User: The target is single-stranded DNA-binding protein, which coats and protects exposed DNA strands.

Target sequence: MARGLNKAIIIGSLGADPDMKYATSGTAICTLSVATNETWTDKQGQKQERTEWHRVKLFDKLAEIANEYLRKGALVYFEGKIRTDKYTDREGVERYATSILANEMQMLGGKREDSNADRRSEPPTNAGRQDRPARQHTQDPPDFPEDDIPF

Starting minibinder, 67 residues: GEEEMVAMVEEMFAMQPRLAELFLRGRRGDPEARREYRRAARAYNEFMARFSGEELEEAYRVYAERR

Co-folded model of the target and the binder:
């Protein structure tokens, strides 16, 4: 039972290619670095800019889709929840990582109907299940122990 | 050099707010926003196709340092 609302929505562009990894359970985890940029005029009348970098994590089927179709510069919509995890780095230091755990993704500007997935990666004849559509979102992201997420 | 990389990132970022707005309006059922979104997305794709991933990564780095 949720006792509050934890919802994050961002539209931003990838600063690096997707980083795909697998948890001990076998769950696919794709980590993306996503930029959002804003501008404003401050009280002194000067124009300001800020780029905020977001860590976005996708799981299972969404992770596979992101890893296959996204590249640096892709503009993507994400919807999910914010989570901060504590982990110990390779040097034994405790660190905190804040991520958006996305359960919905939709590619803007970076992919079209003529993407390789639509033209070249049609399911092989051995797939046999044409009634399974590619979904752009999944159920709520699972919690993972810090040891399974190599941040 | 560096001025071109900063300009590239600035232009990329400048295209994004309109794309985002059109996308969100289209999700809410505005068919005119959906049509305009498709045009804006095509222009964005054409702009981004001019650059390799390595060029973009370097441009992001330079942009962050110059801001």

Where does the binder sit?

Advisor: Its three helices lie across the target's strands and adjoining loops. That surface mixes hydrophobic side chains, such as Ile11, Leu75 and Leu108, with polar Ser13 and Asn37 and charged Glu49 and Lys72. Every structure and binding effect described here is computed rather than measured.

User: Taking the starting design as the incumbent, what does R34Q do?

Advisor: Predicted binding is stronger, and this mutant becomes the incumbent. Arg34, in the binder's second helix, has no lasting target contact, whereas Gln34 rests against the target's terminal Phe151. Binder Phe23 also gains contact with target Pro150 and Phe151, and binder Tyr37 with Ile149. Engaging this tail seems to outweigh losses elsewhere, including the hydrogen bond from binder Tyr44 to the target's Gly73 backbone.

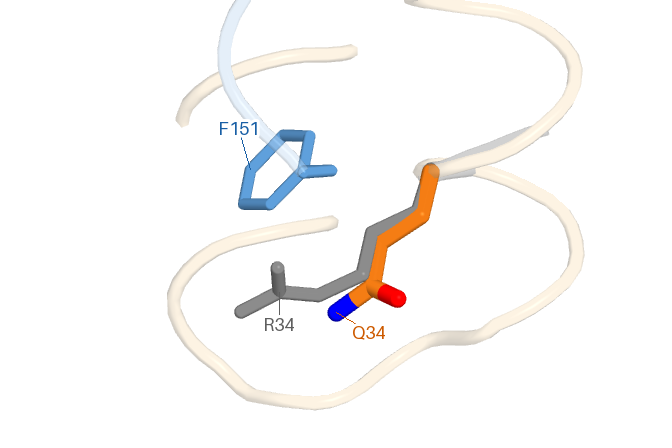
R34Q beside target Phe151, with the old binder laid onto the new pose; the old side chain is gray, the new one orange and the target blue. In every panel, a dashed line is a polar contact in that particular model; a bond that most other predictions lack is treated as absent in the text.

User: What about L56K?

Advisor: It underperforms badly in silico and is dropped. Leu56, in the third helix, lies against target Lys72. Lysine keeps that contact but brings two positive charges together, and their repulsion is the likely cost. Binder Tyr44 regains its hydrogen bond, while binder Tyr60 stops packing against target Leu14.

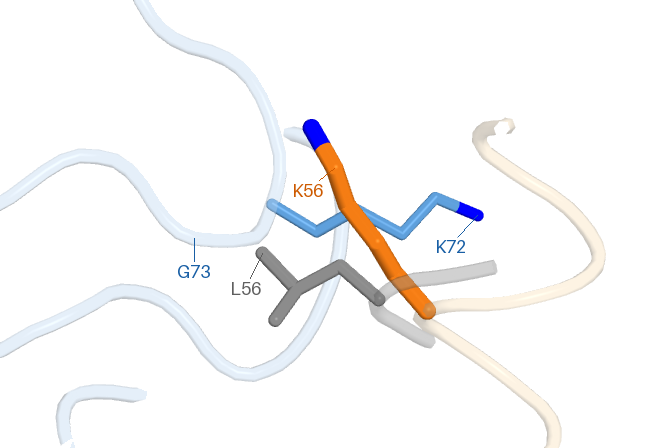
L56K with target Lys72 and Gly73.

User: How do F23G and R67H fare together?

Advisor: Predicted binding is far weaker, so the incumbent stands. Phe23, in the first helix, nestles among target Tyr77, Gln106, Leu108, Pro150 and Phe151, and the binder's terminal Arg67 forms a salt bridge with target Glu49. Glycine removes the ring and histidine largely removes the charge. The mutant has no reliable bound position, and either edit could be responsible.

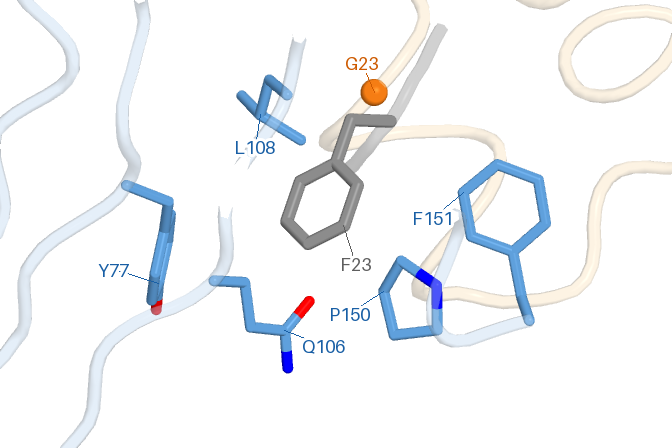
F23G amid target Tyr77, Gln106, Leu108, Pro150 and Phe151.

User: And S52Y?

Advisor: This edit is computed to be unfavorable and is not kept. Ser52 sits in a binder loop without a regular partner on the target. Tyrosine reaches target Arg112, but binder Met48 loses touch with target Gly73. The contacts alone don't explain why that is a poor trade.

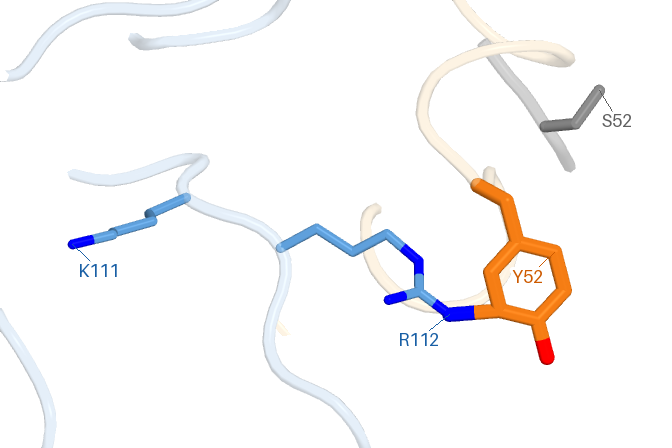
S52Y near target Lys111 and Arg112.

User: What happens with F23M?

Advisor: The mutant underperforms by a wide margin in silico, so Phe23 stays. With methionine there, the binder cannot be placed with any certainty. Methionine is hydrophobic too, but its flexible chain probably cannot replace a flat ring spanning Tyr77 and Leu108 on the target's strands and Pro150 and Phe151 on its tail.

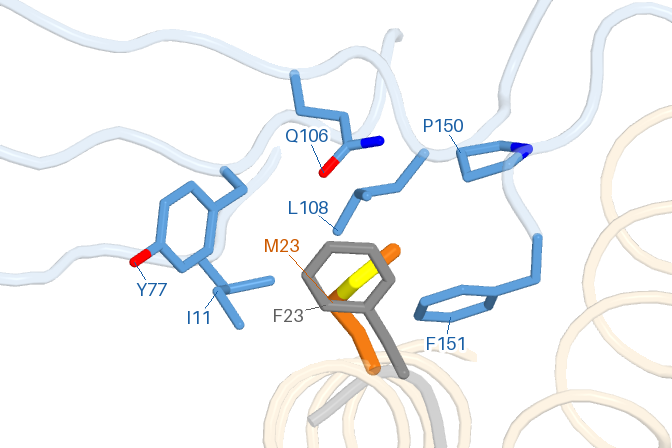
F23M with target Ile11, Tyr77, Gln106, Leu108, Pro150 and Phe151.

User: How does Q16Y compare?

Advisor: Predicted binding is much weaker, and the edit is discarded. Gln16, in the first helix, hydrogen-bonds to target Ser13 and leans on Leu75. The mutant has no dependable docking arrangement, perhaps because a bulky, rigid ring cannot fit the same space and still reach Ser13.

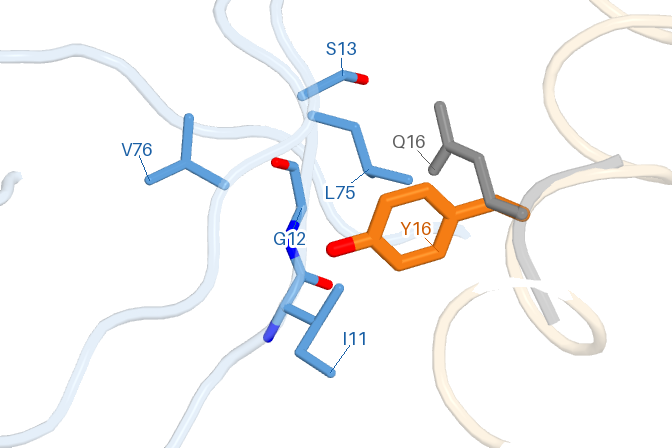
Q16Y laid onto the earlier pose, near target Ile11, Ser13 and Leu75.

User: What about F13Y with F23I?

Advisor: The pair is computed to be highly unfavorable, and neither edit is kept. In the incumbent's first helix, Phe13 lies against target Ala35 and Asn37, while Phe23 links the target's strands and tail. The mutant's contacts are too uncertain to read. Losing the Phe23 ring is a plausible cause, given F23M, but the added hydroxyl at position 13 cannot be judged separately.

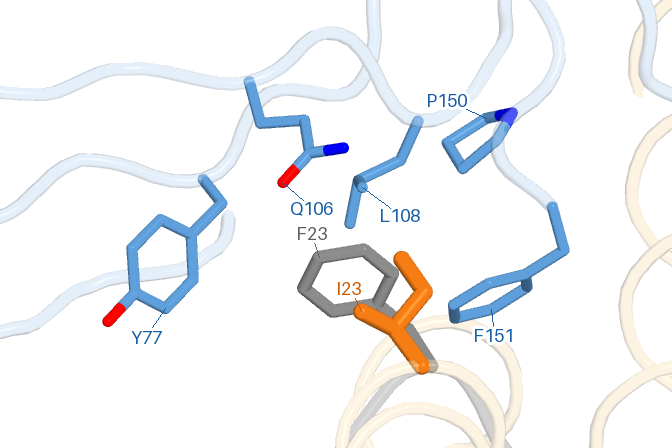
F23I superimposed on the earlier pose, with target Tyr77, Gln106, Leu108, Pro150 and Phe151.

User: What does E57M do?

Advisor: It makes predicted binding far weaker, leaving the incumbent in place. Glu57, in the third helix, both touches target Lys72 and forms a salt bridge with it. Methionine still touches it but has no charge, which suggests that the attraction matters. Binder Tyr37, Tyr44 and Met48 also lose contact with target Leu108, Gly110 and Gly73, respectively.

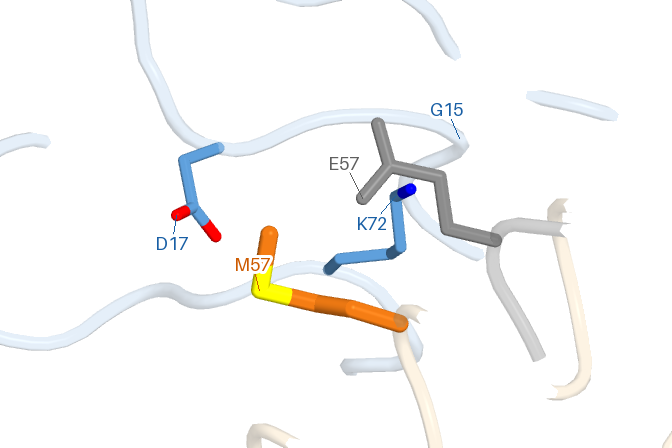
E57M with target Gly15, Asp17 and Lys72.

User: And Y60R?

Advisor: In silico it underperforms severely and is set aside. Tyr60, in the third helix, hydrogen-bonds to target Ser13 and the Leu14 backbone while its ring rests by Gly15 and Trp53. No trustworthy placement emerges for the mutant. Arginine can donate hydrogen bonds, but it presumably lacks the shape to do both jobs.

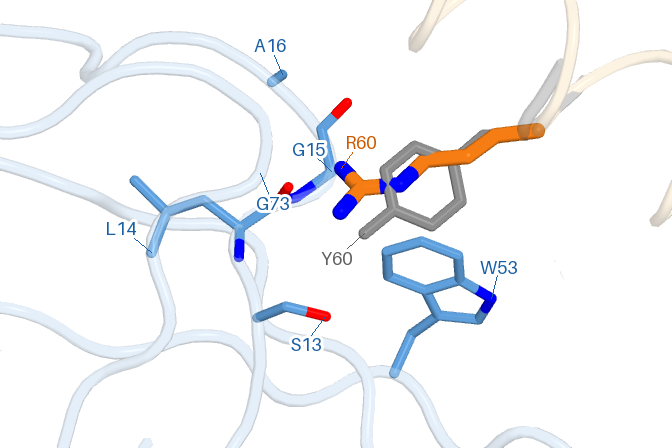
Y60R laid onto the earlier pose, near target Ser13, Leu14, Gly15 and Trp53.

User: What happens with P17R?

Advisor: The edit is computed to be favorable and joins R34Q in the incumbent. Pro17, in the first helix, makes no consistent target contact. Arg17 hydrogen-bonds to target Asn37 and lies along Asn37 and Glu38. A long, positive side chain plausibly suits this polar, acidic patch, and removing proline may also steady the helix. The gain comes despite a lost salt bridge between binder Arg27 and target Glu104.

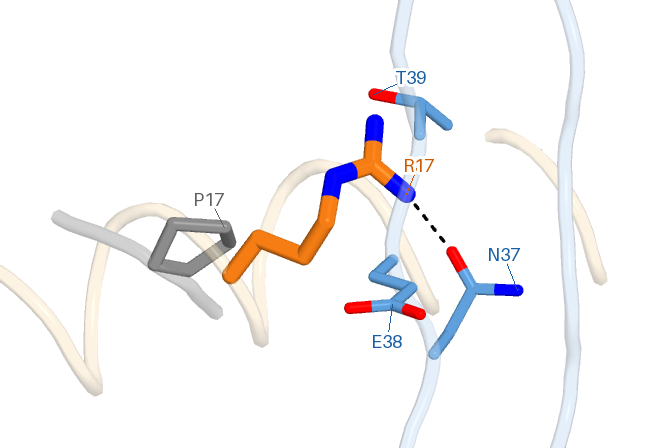
P17R beside target Asn37, Glu38 and Thr39.

User: How do A41Q and E57D fare?

Advisor: This mutant outperforms the incumbent in silico and replaces it. In the second helix, Ala41 touches target Ile149, whereas Gln41 meets Leu108 and hydrogen-bonds to its backbone. Asp57 preserves both the packing and the salt bridge with target Lys72. Some tail contacts disappear, including binder Phe23 with target Phe151 and binder Arg38 with target Asp147. The new hydrogen bond may help, but neither edit is tested alone.

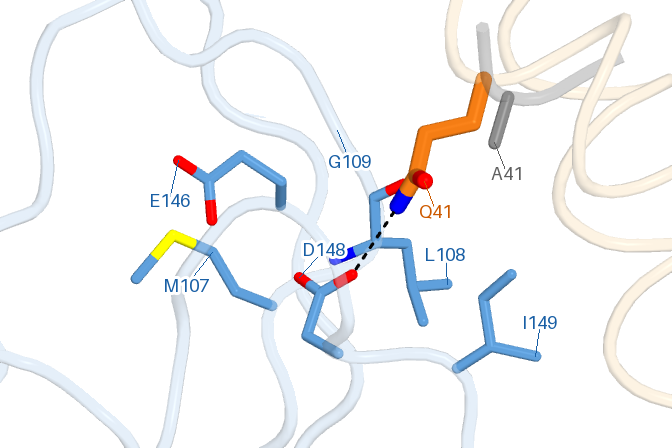
A41Q with target Met107, Leu108, Gly109 and Ile149.

User: What about L19E?

Advisor: Predicted binding is far weaker, so Leu19 remains. This first-helix leucine sits against target Leu75, and the glutamate mutant finds no convincing position on the target. Pressing a charged group onto a hydrophobic surface probably strips away its water without offering a partner in return.

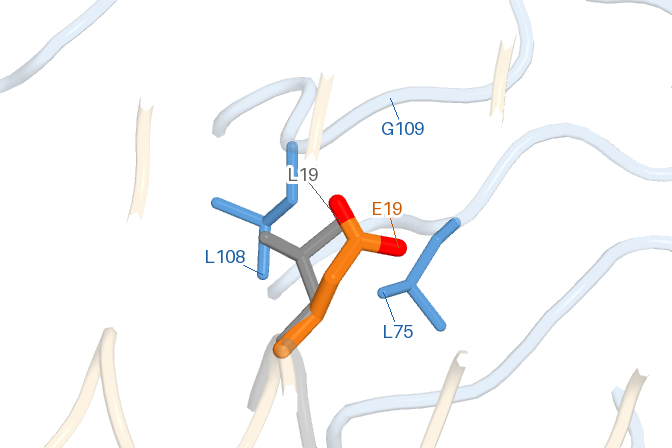
L19E overlaid on the earlier pose, with target Leu75, Leu108 and Gly109.

User: And G26R with R27Y?

Advisor: Together they are computed to be strongly unfavorable, and both are dropped. In the first helix, Gly26 only grazes target Phe151, and Arg27 hydrogen-bonds to target Tyr77. How the mutant would dock is unresolved. Arginine at 26 might crowd the tail, or tyrosine at 27 might forfeit the hydrogen bond.

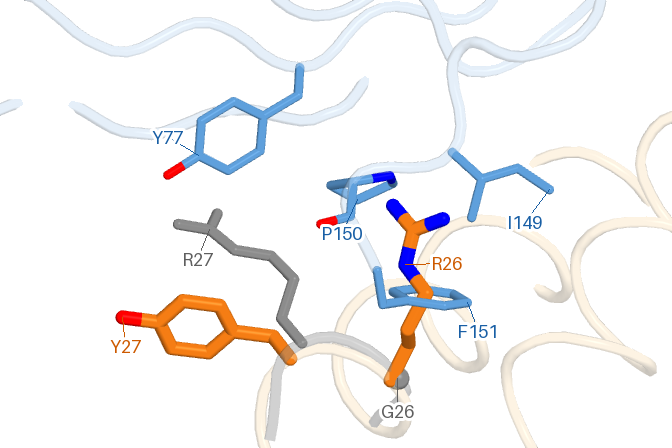
G26R and R27Y laid onto the earlier pose, near target Tyr77, Ile149, Pro150 and Phe151.

User: What do F13N and Q16S do?

Advisor: They underperform heavily in silico, and the incumbent is unchanged. Binder Phe13 covers target Asn37, while binder Gln16 reaches target Ser13 and Leu75. The smaller polar replacements may fall short of these partners, although the mutant's placement is too doubtful to show it and the two effects cannot be separated.

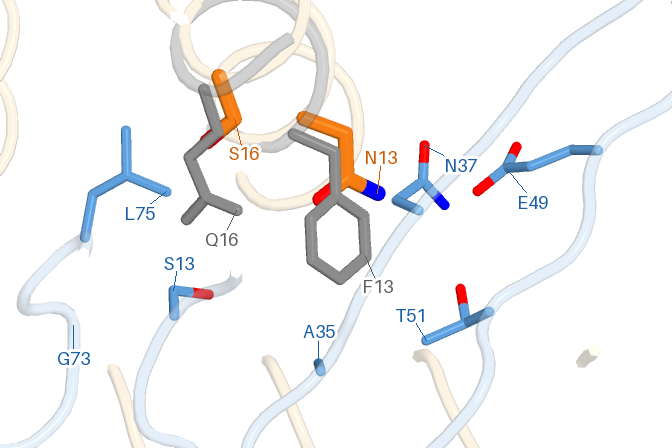
F13N and Q16S superimposed on the earlier pose, with target Ser13, Ala35, Asn37 and Leu75.

User: How about L19M with R27V?

Advisor: Predicted binding is much weaker, so neither is carried forward. Methionine changes the shape of the side chain facing target Leu75, and valine cannot make Arg27's hydrogen bond to target Tyr77. No reliable complex is predicted. Both mutants that replace Arg27 fare poorly, but each carries another edit, so its importance is only suggested.

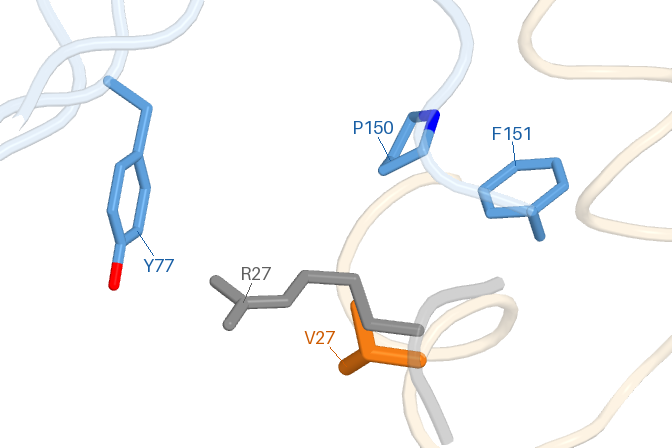
R27V laid onto the earlier pose, beside target Tyr77, Pro150 and Phe151.

User: What happens with E10R and Y37F?

Advisor: The mutant outperforms the incumbent in silico, and both edits are kept. Glu10, in the first helix, sits near the like charge of target Glu49, whereas Arg10 forms a salt bridge with it. In the second helix, Phe37 trades Tyr37's hydrogen bond to the target's Leu108 backbone for packing against that residue, and still touches Ile149 and Phe151. Binder Phe23 regains target Phe151, whose backbone also gains a hydrogen bond from binder Arg38. Both charge pairing and tail packing could contribute.

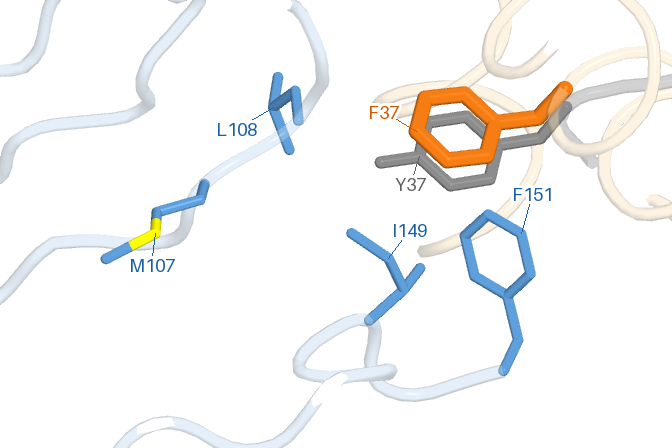
Y37F with target Met107, Leu108, Ile149 and Phe151.

User: Which design is best overall?

Advisor: It is the incumbent carrying E10R, P17R, R34Q, Y37F, A41Q and E57D. Its predicted binding is far stronger than the starting design's, and its interface is modelled with confidence.

Final sequence: GEEEMVAMVREMFAMQRRLAELFLRGRRGDPEAQREFRRAQRAYNEFMARFSGEELDEAYRVYAERR

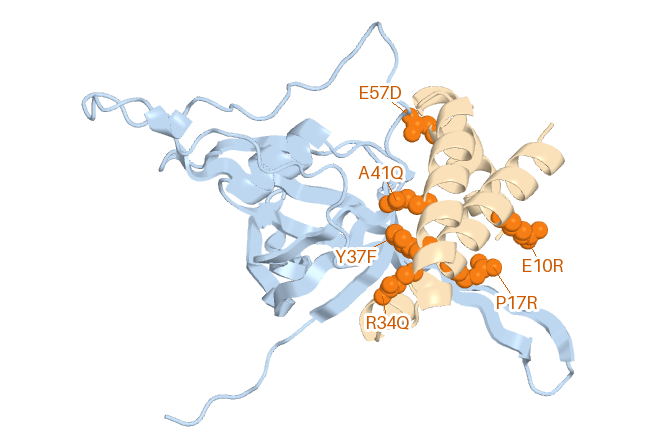
The whole final complex, with the target pale blue, the binder pale orange and side chains that differ from the start as orange spheres.

User: What does this target want from a binder?

Advisor: The predictions favor a hydrophobic center, with binder Leu19 against target Leu75 and the rings of binder Phe23 and Phe37 joining target Leu108 to the tail, which binder Gln34 also touches. Binder Tyr60 supplies another ring by target Gly15 and Trp53.

Around that center, they favor polar side chains long enough to hydrogen-bond: binder Gln16 to target Ser13, Arg17 to Asn37 and, less certainly, Gln41 to the Leu108 backbone and Arg27 to Tyr77. They also favor complementary charges, with an acid at binder position 57 facing target Lys72 and arginine at position 10 facing Glu49. Support for binder positions 10, 13, 27, 37 and 41 comes only from paired edits.

The predictions argue against a positive charge at binder position 56, an acid at 19, losing the charge at 57, tyrosine at 16 or 52, and giving up the aromatic ring at 23 or 60.